Side-chain recognition between a nanobody and a clostridial response regulator

The target was a response regulator transcription factor from Clostridium porci, possibly a single domain of it: MRVKNEIVISIPGLDMYPERRKIFCNGQKIFLTVKEYELLYLLSANPGKVMTYEQMYENVWKDYAQNIRNSTISYHVNNLKKKISFVLPAALFEIRCVREVGYCLEVNSK

The starting binder was a nanobody of 124 residues: QVQLVESGGGLVQPGGSLRLSCAASGFTLSTYNSAWFRQAPGKEREGVSWLHRNGYVKTYVDSVKDRFTISRHNANNTVYLQMNMLKPEDTAIYYCAATKRKGINLSPSEYDYWGQGTQVTVSS

In silico complex, binder last:
Amino acid sequence: MRVKNEIVISIPGLDMYPERRKIFCNGQKIFLTVKEYELLYLLSANPGKVMTYEQMYENVWKDYAQNIRNSTISYHVNNLKKKISFVLPAALFEIRCVREVGYCLEVNSK
Amino acid sequence: QVQLVESGGGLVQPGGSLRLSCAASGFTLSTYNSAWFRQAPGKEREGVSWLHRNGYVKTYVDSVKDRFTISRHNANNTVYLQMNMLKPEDTAIYYCAATKRKGINLSPSEYDYWGQGTQVTVSS
Repeated sequence: MRVKNEIVISIPGLDMYPERRKIFCNGQKIFLTVKEYELLYLLSANPGKVMTYEQMYENVWKDYAQNIRNSTISYHVNNLKKKISFVLPAALFEIRCVREVGYCLEVNSK
Repeated sequence: QVQLVESGGGLVQPGGSLRLSCAASGFTLSTYNSAWFRQAPGKEREGVSWLHRNGYVKTYVDSVKDRFTISRHNANNTVYLQMNMLKPEDTAIYYCAATKRKGINLSPSEYDYWGQGTQVTVSS
């Protein structure tokens, strides 16, 4: 059964099809793990907002705002960034670490 | 006084193109997230496209992806919807809307300001 109202999220160089977990960088499909995809989606849906580690755990892991290790999130975000930068090395957006707080996706303007 | 005014609707043949404009006055569009909605006769108002206030992050419903493009020109405080490869099922009243609510949102109840709408008719 197809979902007629499927949403595509577009940022410069990147198209995301969240309901089918498909991502294209400049038309080239890339493959992310479930957690990498969900983190990218969360950050892309909240551009310019610093998402705390707790918010990232709550939205992606869905169970608790526990004292889960921030290194788990950093691991997934770093892998995600590497996969994107390999295909799109001159991206007009960045996923910036705000030390001890979390991450923010920013679209850079000239 | 805050106002959104749509223009650019009309009658067009299938496969044709139209460019809708939504001029804002009384506020600066670049501090708001913008969206286009449409409502066909007998149907609920549905989101079509969304634009983040930064002007770069965009959302489209799949049925219009690669056919419709949302954009904004800050100098004239206007958001646009370029509609290509139009189909009879695109026939609707198109509404421009703006909100300060954060995040991607295509729910009409989350929008603060609305235009009066512009009719788009794609005749078969």

The site examined lay around the target's strand from Ile7 to Ile11, the helix and loop from Tyr41 to Gly48, and the region of Val107. All structures and binding effects described here were predicted by computation, and none was measured. Residues are numbered sequentially along each chain, not by an antibody scheme. The starting nanobody, which had no reliable modelled pose, served as the initial working design.

The first mutant changed histidine 52 to tyrosine and asparagine 54 to glycine, and predicted affinity was lost as a result. Both residues lay in the binder's CDR2. Neither design had a dependable pose, so no contact could explain the decline.

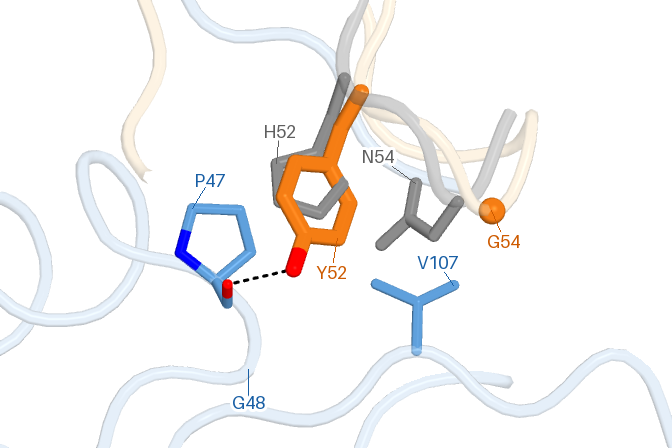
Histidine 52 to tyrosine and asparagine 54 to glycine near target Pro47, Gly48 and Val107, with old side chains gray, new ones orange and target residues blue. The close-ups each come from a single predicted structure, whose polar contacts are dashed; some don't hold up in repeat predictions, and the text doesn't count them.

Under tyrosine 56 to methionine and threonine 59 to alanine, both in CDR2, predicted affinity went up. A defined pose emerged, with Met56 against target Pro12 and Val107, and Ala59 grazing target Ile7, Val8 and Ile9. A flexible nonpolar chain plausibly suited the first patch and a small methyl group the second, although their contributions could not be separated. Both edits entered the working design.

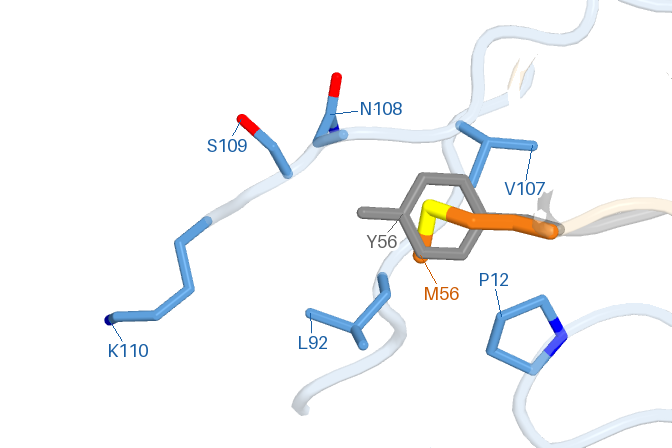
Tyrosine 56 to methionine near target Pro12, Leu92 and Val107.

With lysine 58 changed to arginine and alanine 59 to proline, the binder was predicted to fall far short of the working design. Lys58 had formed a main-chain hydrogen bond with target Ser10, but the mutant had no reliable pose. Proline lacks an amide hydrogen and restricts the backbone, so it may have disturbed the pairing with the target's strand.

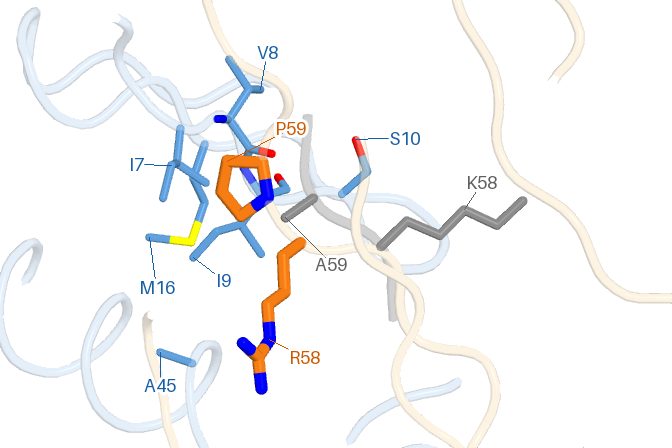
Lysine 58 to arginine and alanine 59 to proline, overlaid on the earlier pose beside target Ile7 to Ser10.

Histidine 52 to tyrosine alone brought neither gain nor loss in predicted affinity. Like histidine, tyrosine rested on target Pro47, and it added a hydrogen bond to that residue's backbone. Binder Trp50 and Ile104 also gained packing, while binder Ser63 lost a hydrogen bond to target Asn5. These changes may have offset one another, and the edit was not kept.

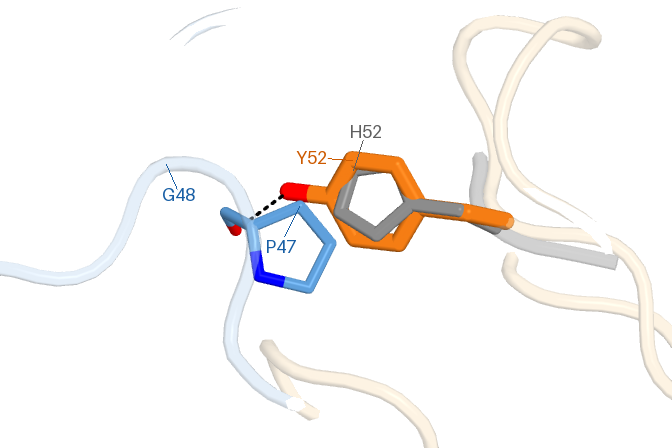
Histidine 52 to tyrosine beside target Pro47 and Gly48.

Under isoleucine 104 to methionine, in CDR3, computed affinity rose. Isoleucine had lain against target Ile9 and Ala45, whereas methionine lay against Ile7 and Ala45, preserving a main-chain hydrogen bond to the latter. The longer, unbranched chain probably fitted better between the target's strand and helix. Although binder residues 61 to 63 lost contacts, the edit was carried forward.

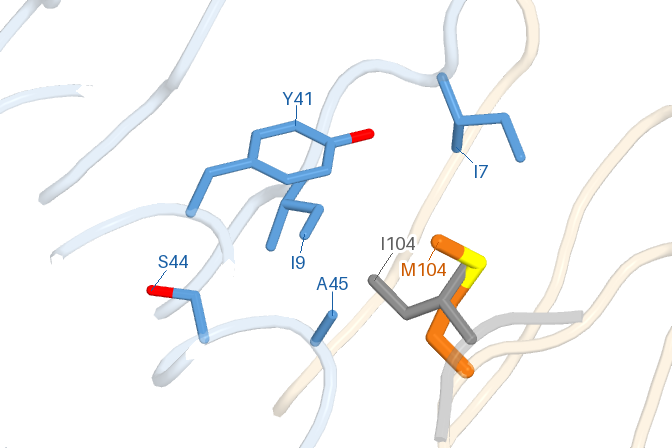
Isoleucine 104 to methionine among target Ile7, Ile9 and Ala45.

The mutant combining histidine 52 to tryptophan with methionine 56 to tyrosine underperformed the working design by a wide predicted margin. Trp52 met target Ala45 in place of Pro47, Tyr56 kept the contact with target Val107, and binder Met104 lost target Ile7. The two large rings may have shifted the binder on the site.

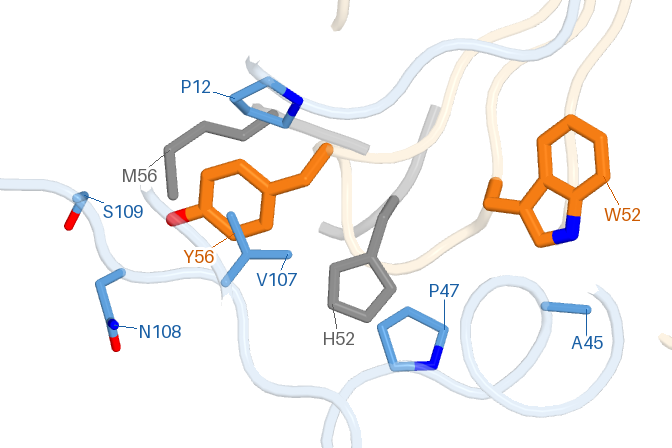
Histidine 52 to tryptophan and methionine 56 to tyrosine near target Ala45, Pro47 and Val107.

As a result of lysine 102 to glycine and serine 107 to arginine, predicted affinity was gained. Neither CDR3 position touched the target consistently, before or after. Elsewhere, binder Asp62 gained packing on target Val8 and a salt bridge with target Arg20. The benefit was presumably indirect, perhaps through the shape of the loop, and both edits joined the working design.

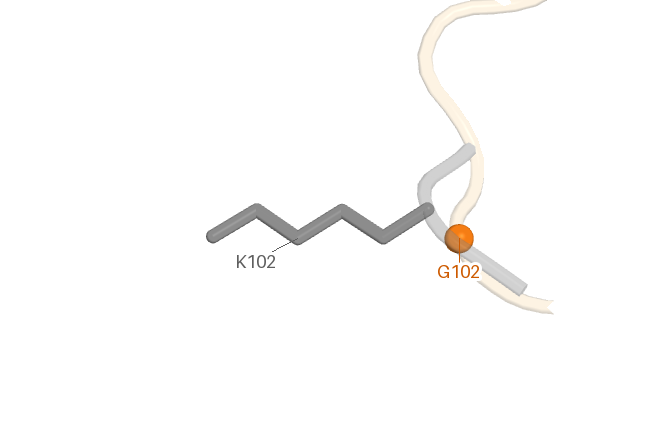
Lysine 102 to glycine, with no target residue close enough to be drawn.

Under asparagine 54 to serine and alanine 59 to leucine, modelled affinity dropped steeply. Ser54 still brushed target Pro47 but no longer Val107. Leu59 pressed on target Ile7, while binder Asp62, Lys65 and Met104 lost their packing on target Val8, Tyr17 and Ile7, respectively. Leucine may have been too bulky for the space beside the strand, gaining its contact at its neighbours' expense.

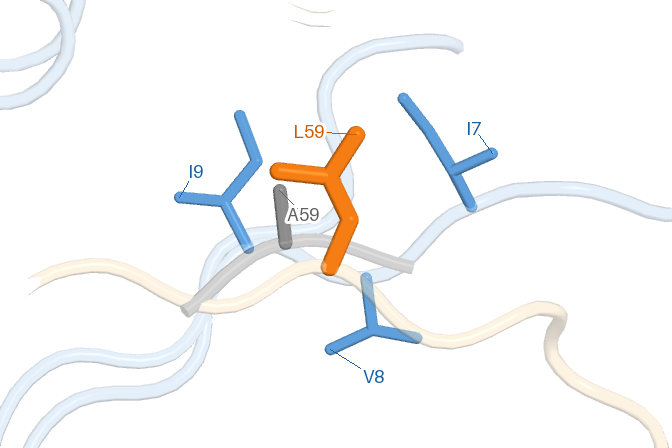
Alanine 59 to leucine beside target Ile7, Val8 and Ile9.

With histidine 52 changed to glutamate and lysine 58 to arginine, the binder fared far worse than the working design in the prediction. Glu52 stayed on target Pro47, and Arg58 kept the main-chain bond to target Ser10. Binder Trp50 and Ala59 gained packing, but Lys65 and Met104 lost some. One possible cost was the placing of a carboxylate against a nonpolar proline ring.

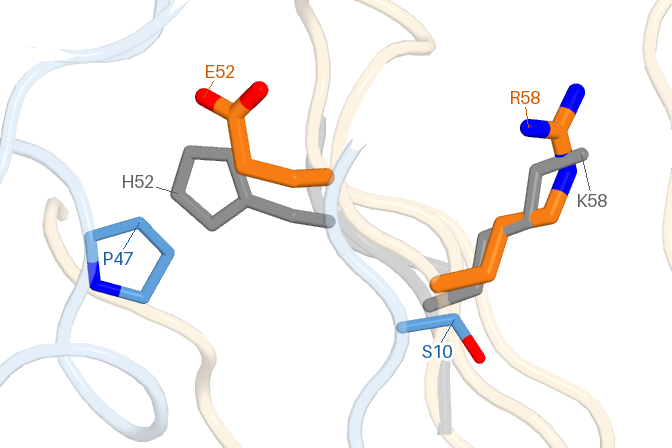
Histidine 52 to glutamate and lysine 58 to arginine near target Pro47 and Ser10.

Histidine 52 to valine together with methionine 104 to valine caused a large loss of predicted affinity. Val52 still met target Pro47. Met104 had by now spanned target Ile7, Ile9 and Ala45, and valine held the last two but missed Ile7. Nonpolar character apparently did not suffice when the side chains were this short.

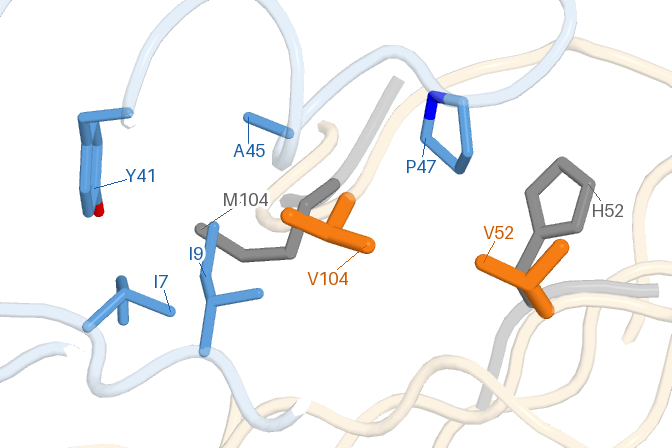
Histidine 52 and methionine 104, each changed to valine, near target Pro47, Ile7, Ile9 and Ala45.

Under valine 57 to glycine and leucine 106 to phenylalanine, computed affinity went sharply down. Binder Val57 had lain against target Ile11 and Pro47, and binder Leu106 against target Ile7. The mutant had no dependable pose. Glycine removed a nonpolar side chain and loosened the backbone, while phenylalanine added bulk, and either could have been responsible.

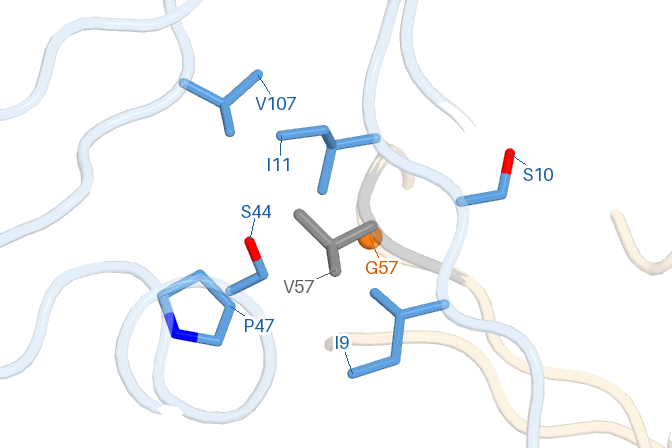
Valine 57 to glycine, overlaid on the earlier pose near target Ile11 and Pro47.

The mutant carrying asparagine 54 to methionine and methionine 56 to tyrosine was predicted to underperform the working design. Met54 lost asparagine's light touch on target Pro47 and Val107, while Tyr56 met the same target residues as methionine had, Pro12, Val107 and Ser109. Binder Trp50 and His52 even gained contacts with Pro47. The contacts thus explained little, though a rigid ring at 56 may have fitted less closely.

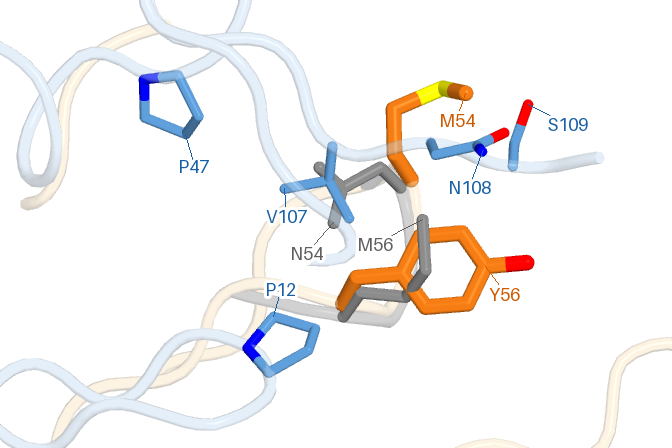
Asparagine 54 to methionine and methionine 56 to tyrosine near target Pro12, Pro47 and Val107.

As a result of histidine 52 to tyrosine and asparagine 54 to methionine, the binder gained predicted affinity. Tyr52 hydrogen-bonded to the backbone of target Pro47 and lay against both Pro47 and Val107, while Met54 only skimmed Val107. Binder Trp50 gained target Pro47 and Met56 gained target Leu92, although the salt bridge from binder Asp62 disappeared. Since tyrosine alone had been neutral in an earlier design, the gain may have depended on the pairing or on the intervening edits. Both edits were carried forward.

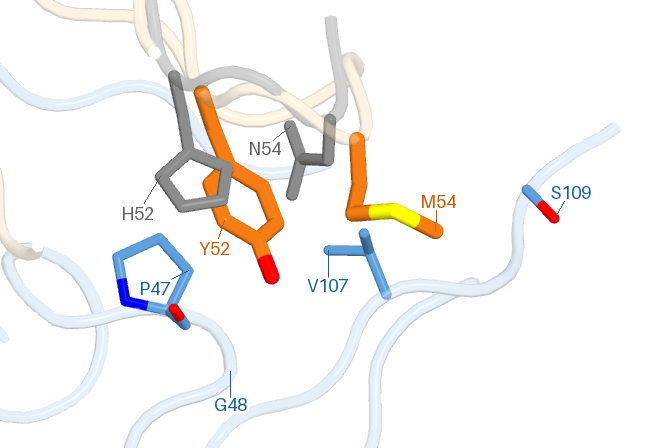
Histidine 52 to tyrosine and asparagine 54 to methionine near target Pro47, Gly48 and Val107.

Under methionine 54 to leucine and glycine 103 to asparagine, predicted affinity held steady. Position 54 still grazed target Val107, and position 103 target Ala45 and Asn46. Such marginal contacts seemed to tolerate these replacements, even though binder Asp62 came near the like charge of target Glu6. The working design was unchanged.

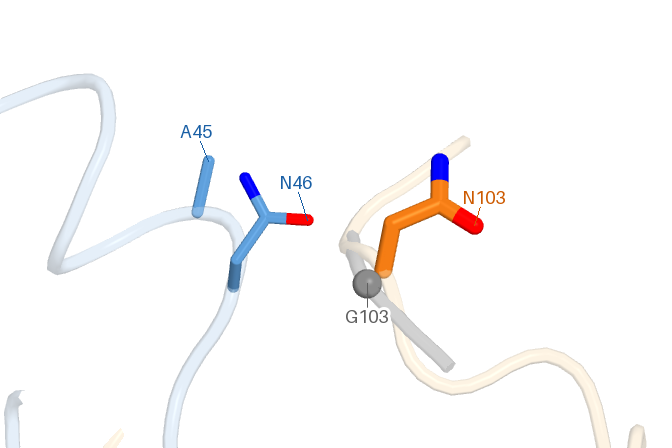
Glycine 103 to asparagine beside target Ala45 and Asn46.

With tyrosine 52 changed to arginine, the binder was predicted to perform far below the working design. No reliable pose remained once the ring on target Pro47 and Val107 was gone. A flexible, charged chain was probably a poor substitute on this nonpolar surface, and the nearby target Lys49 may have repelled it.

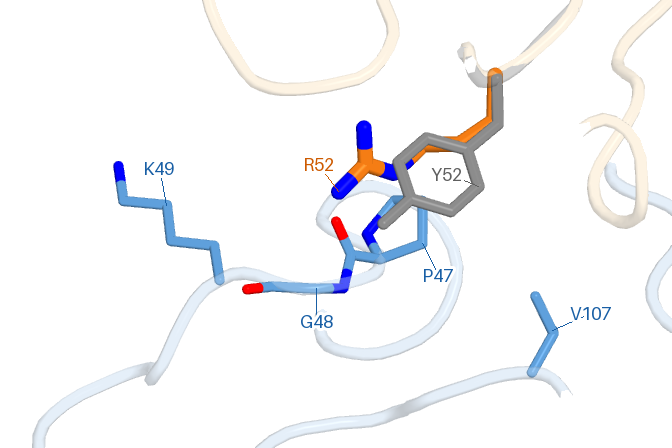
Tyrosine 52 to arginine, overlaid on the earlier pose near target Pro47, Lys49 and Val107.

Arginine 107 to glutamate left predicted affinity essentially where it was. The binder's arginine had only brushed target Met1, and glutamate made no lasting contact. Binder Val61 gained target Asn5, while Met104 lost target Ile9. Charge at this peripheral position evidently mattered little, and arginine was retained.

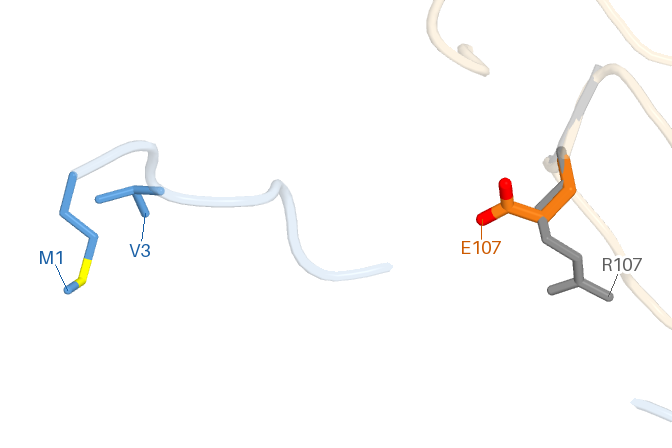
Arginine 107 to glutamate near target Met1 and Val3.

Under tyrosine 52 to arginine and glycine 103 to alanine, modelled affinity fell heavily. The pose became uncertain, leaving no support for the former contacts with target Pro47 and Val107 or with Ala45 and Asn46. Arginine alone had done as much, so the effect of alanine could not be judged.

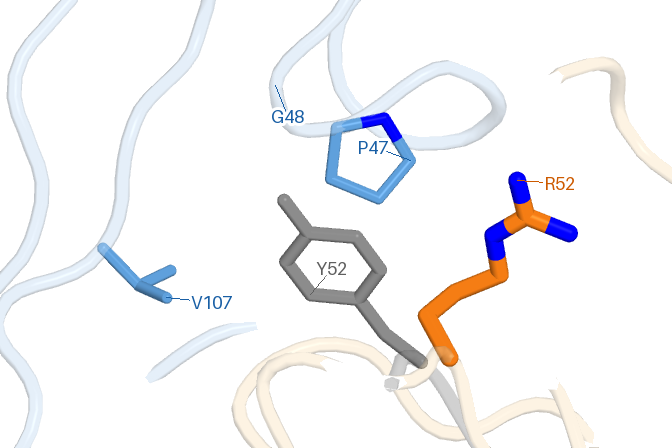
Tyrosine 52 to arginine, superimposed on the earlier pose near target Pro47, Gly48 and Val107.

The mutant with tyrosine 52 changed to glutamine and glycine 55 to serine trailed the working design badly in the prediction, and lacked a dependable pose. Glutamine could donate a hydrogen bond but offered no ring to target Pro47. Gly55 had skimmed target Val107, and serine may also have strained the CDR2 turn.

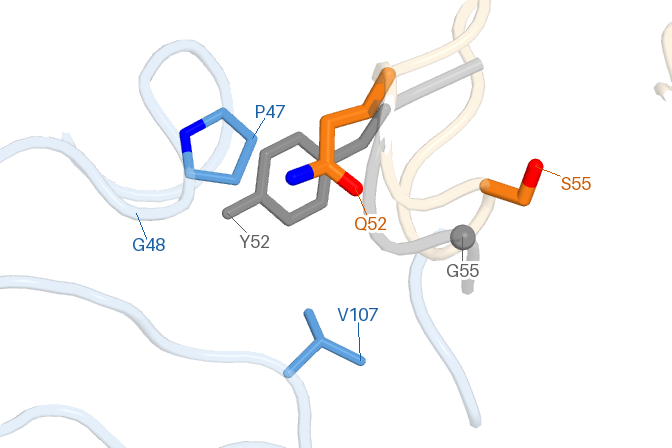
Tyrosine 52 to glutamine and glycine 55 to serine near target Pro47, Gly48 and Val107.

As a result of alanine 59 to glycine and glycine 103 to alanine, much predicted affinity was lost. Both positions had touched the target only lightly, 59 at Ile7 to Ile9 and 103 at Ala45 and Asn46, yet no reliable pose survived. Glycine may have loosened the binder's strand. Alanine at 103 could also have contributed, although the larger asparagine had been tolerated there.

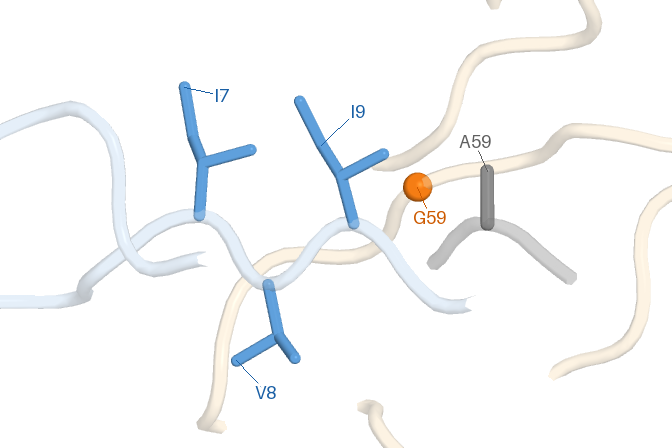
Alanine 59 to glycine beside target Ile7, Val8 and Ile9.

The best design overall was the thirteenth mutant, which had a confidently modelled interface and was predicted to bind far better than the start. It carried Tyr52, Met54, Met56, Ala59, Gly102, Met104 and Arg107 as its edits: QVQLVESGGGLVQPGGSLRLSCAASGFTLSTYNSAWFRQAPGKEREGVSWLYRMGMVKAYVDSVKDRFTISRHNANNTVYLQMNMLKPEDTAIYYCAATKRGGMNLRPSEYDYWGQGTQVTVSS

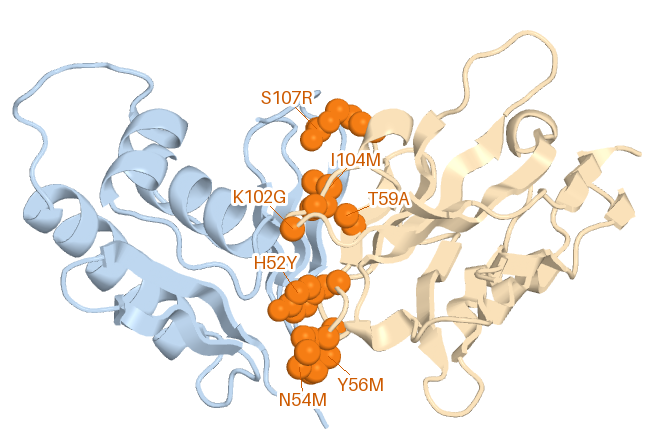
The whole final complex, with the target pale blue, the binder pale orange and side chains that differ from the start as orange spheres.

The predictions favored a binder that paired with the target's strand and covered the nonpolar surfaces beside it. The main chains of binder Lys58, Tyr60 and Asp62 hydrogen-bonded to those of target Ser10, Val8 and Glu6. Binder Lys65 added a salt bridge with target Asp15 and packing on Val8 and Tyr17. Within the paired stretch, position 59 did best with the small alanine, whereas mutants containing proline, leucine or glycine there all fared much worse.

Around target Pro47, the predictions favored binder Trp50, Val57 and a single aromatic ring at 52, with tyrosine supplying both packing and a hydrogen bond. Flexible, nonpolar methionine was preferred at 56, over target Pro12, Leu92, Val107 and Asn108, and at 104, where it spanned target Ile7, Ile9 and Ala45. Binder position 54 accepted methionine or leucine, and 107 either charge. The clearest thing to avoid was arginine at 52. On the weaker evidence of paired edits, the predictions also disfavored glutamate, glutamine, valine or tryptophan at 52, tyrosine at 56, glycine at 57 and a short side chain at 104.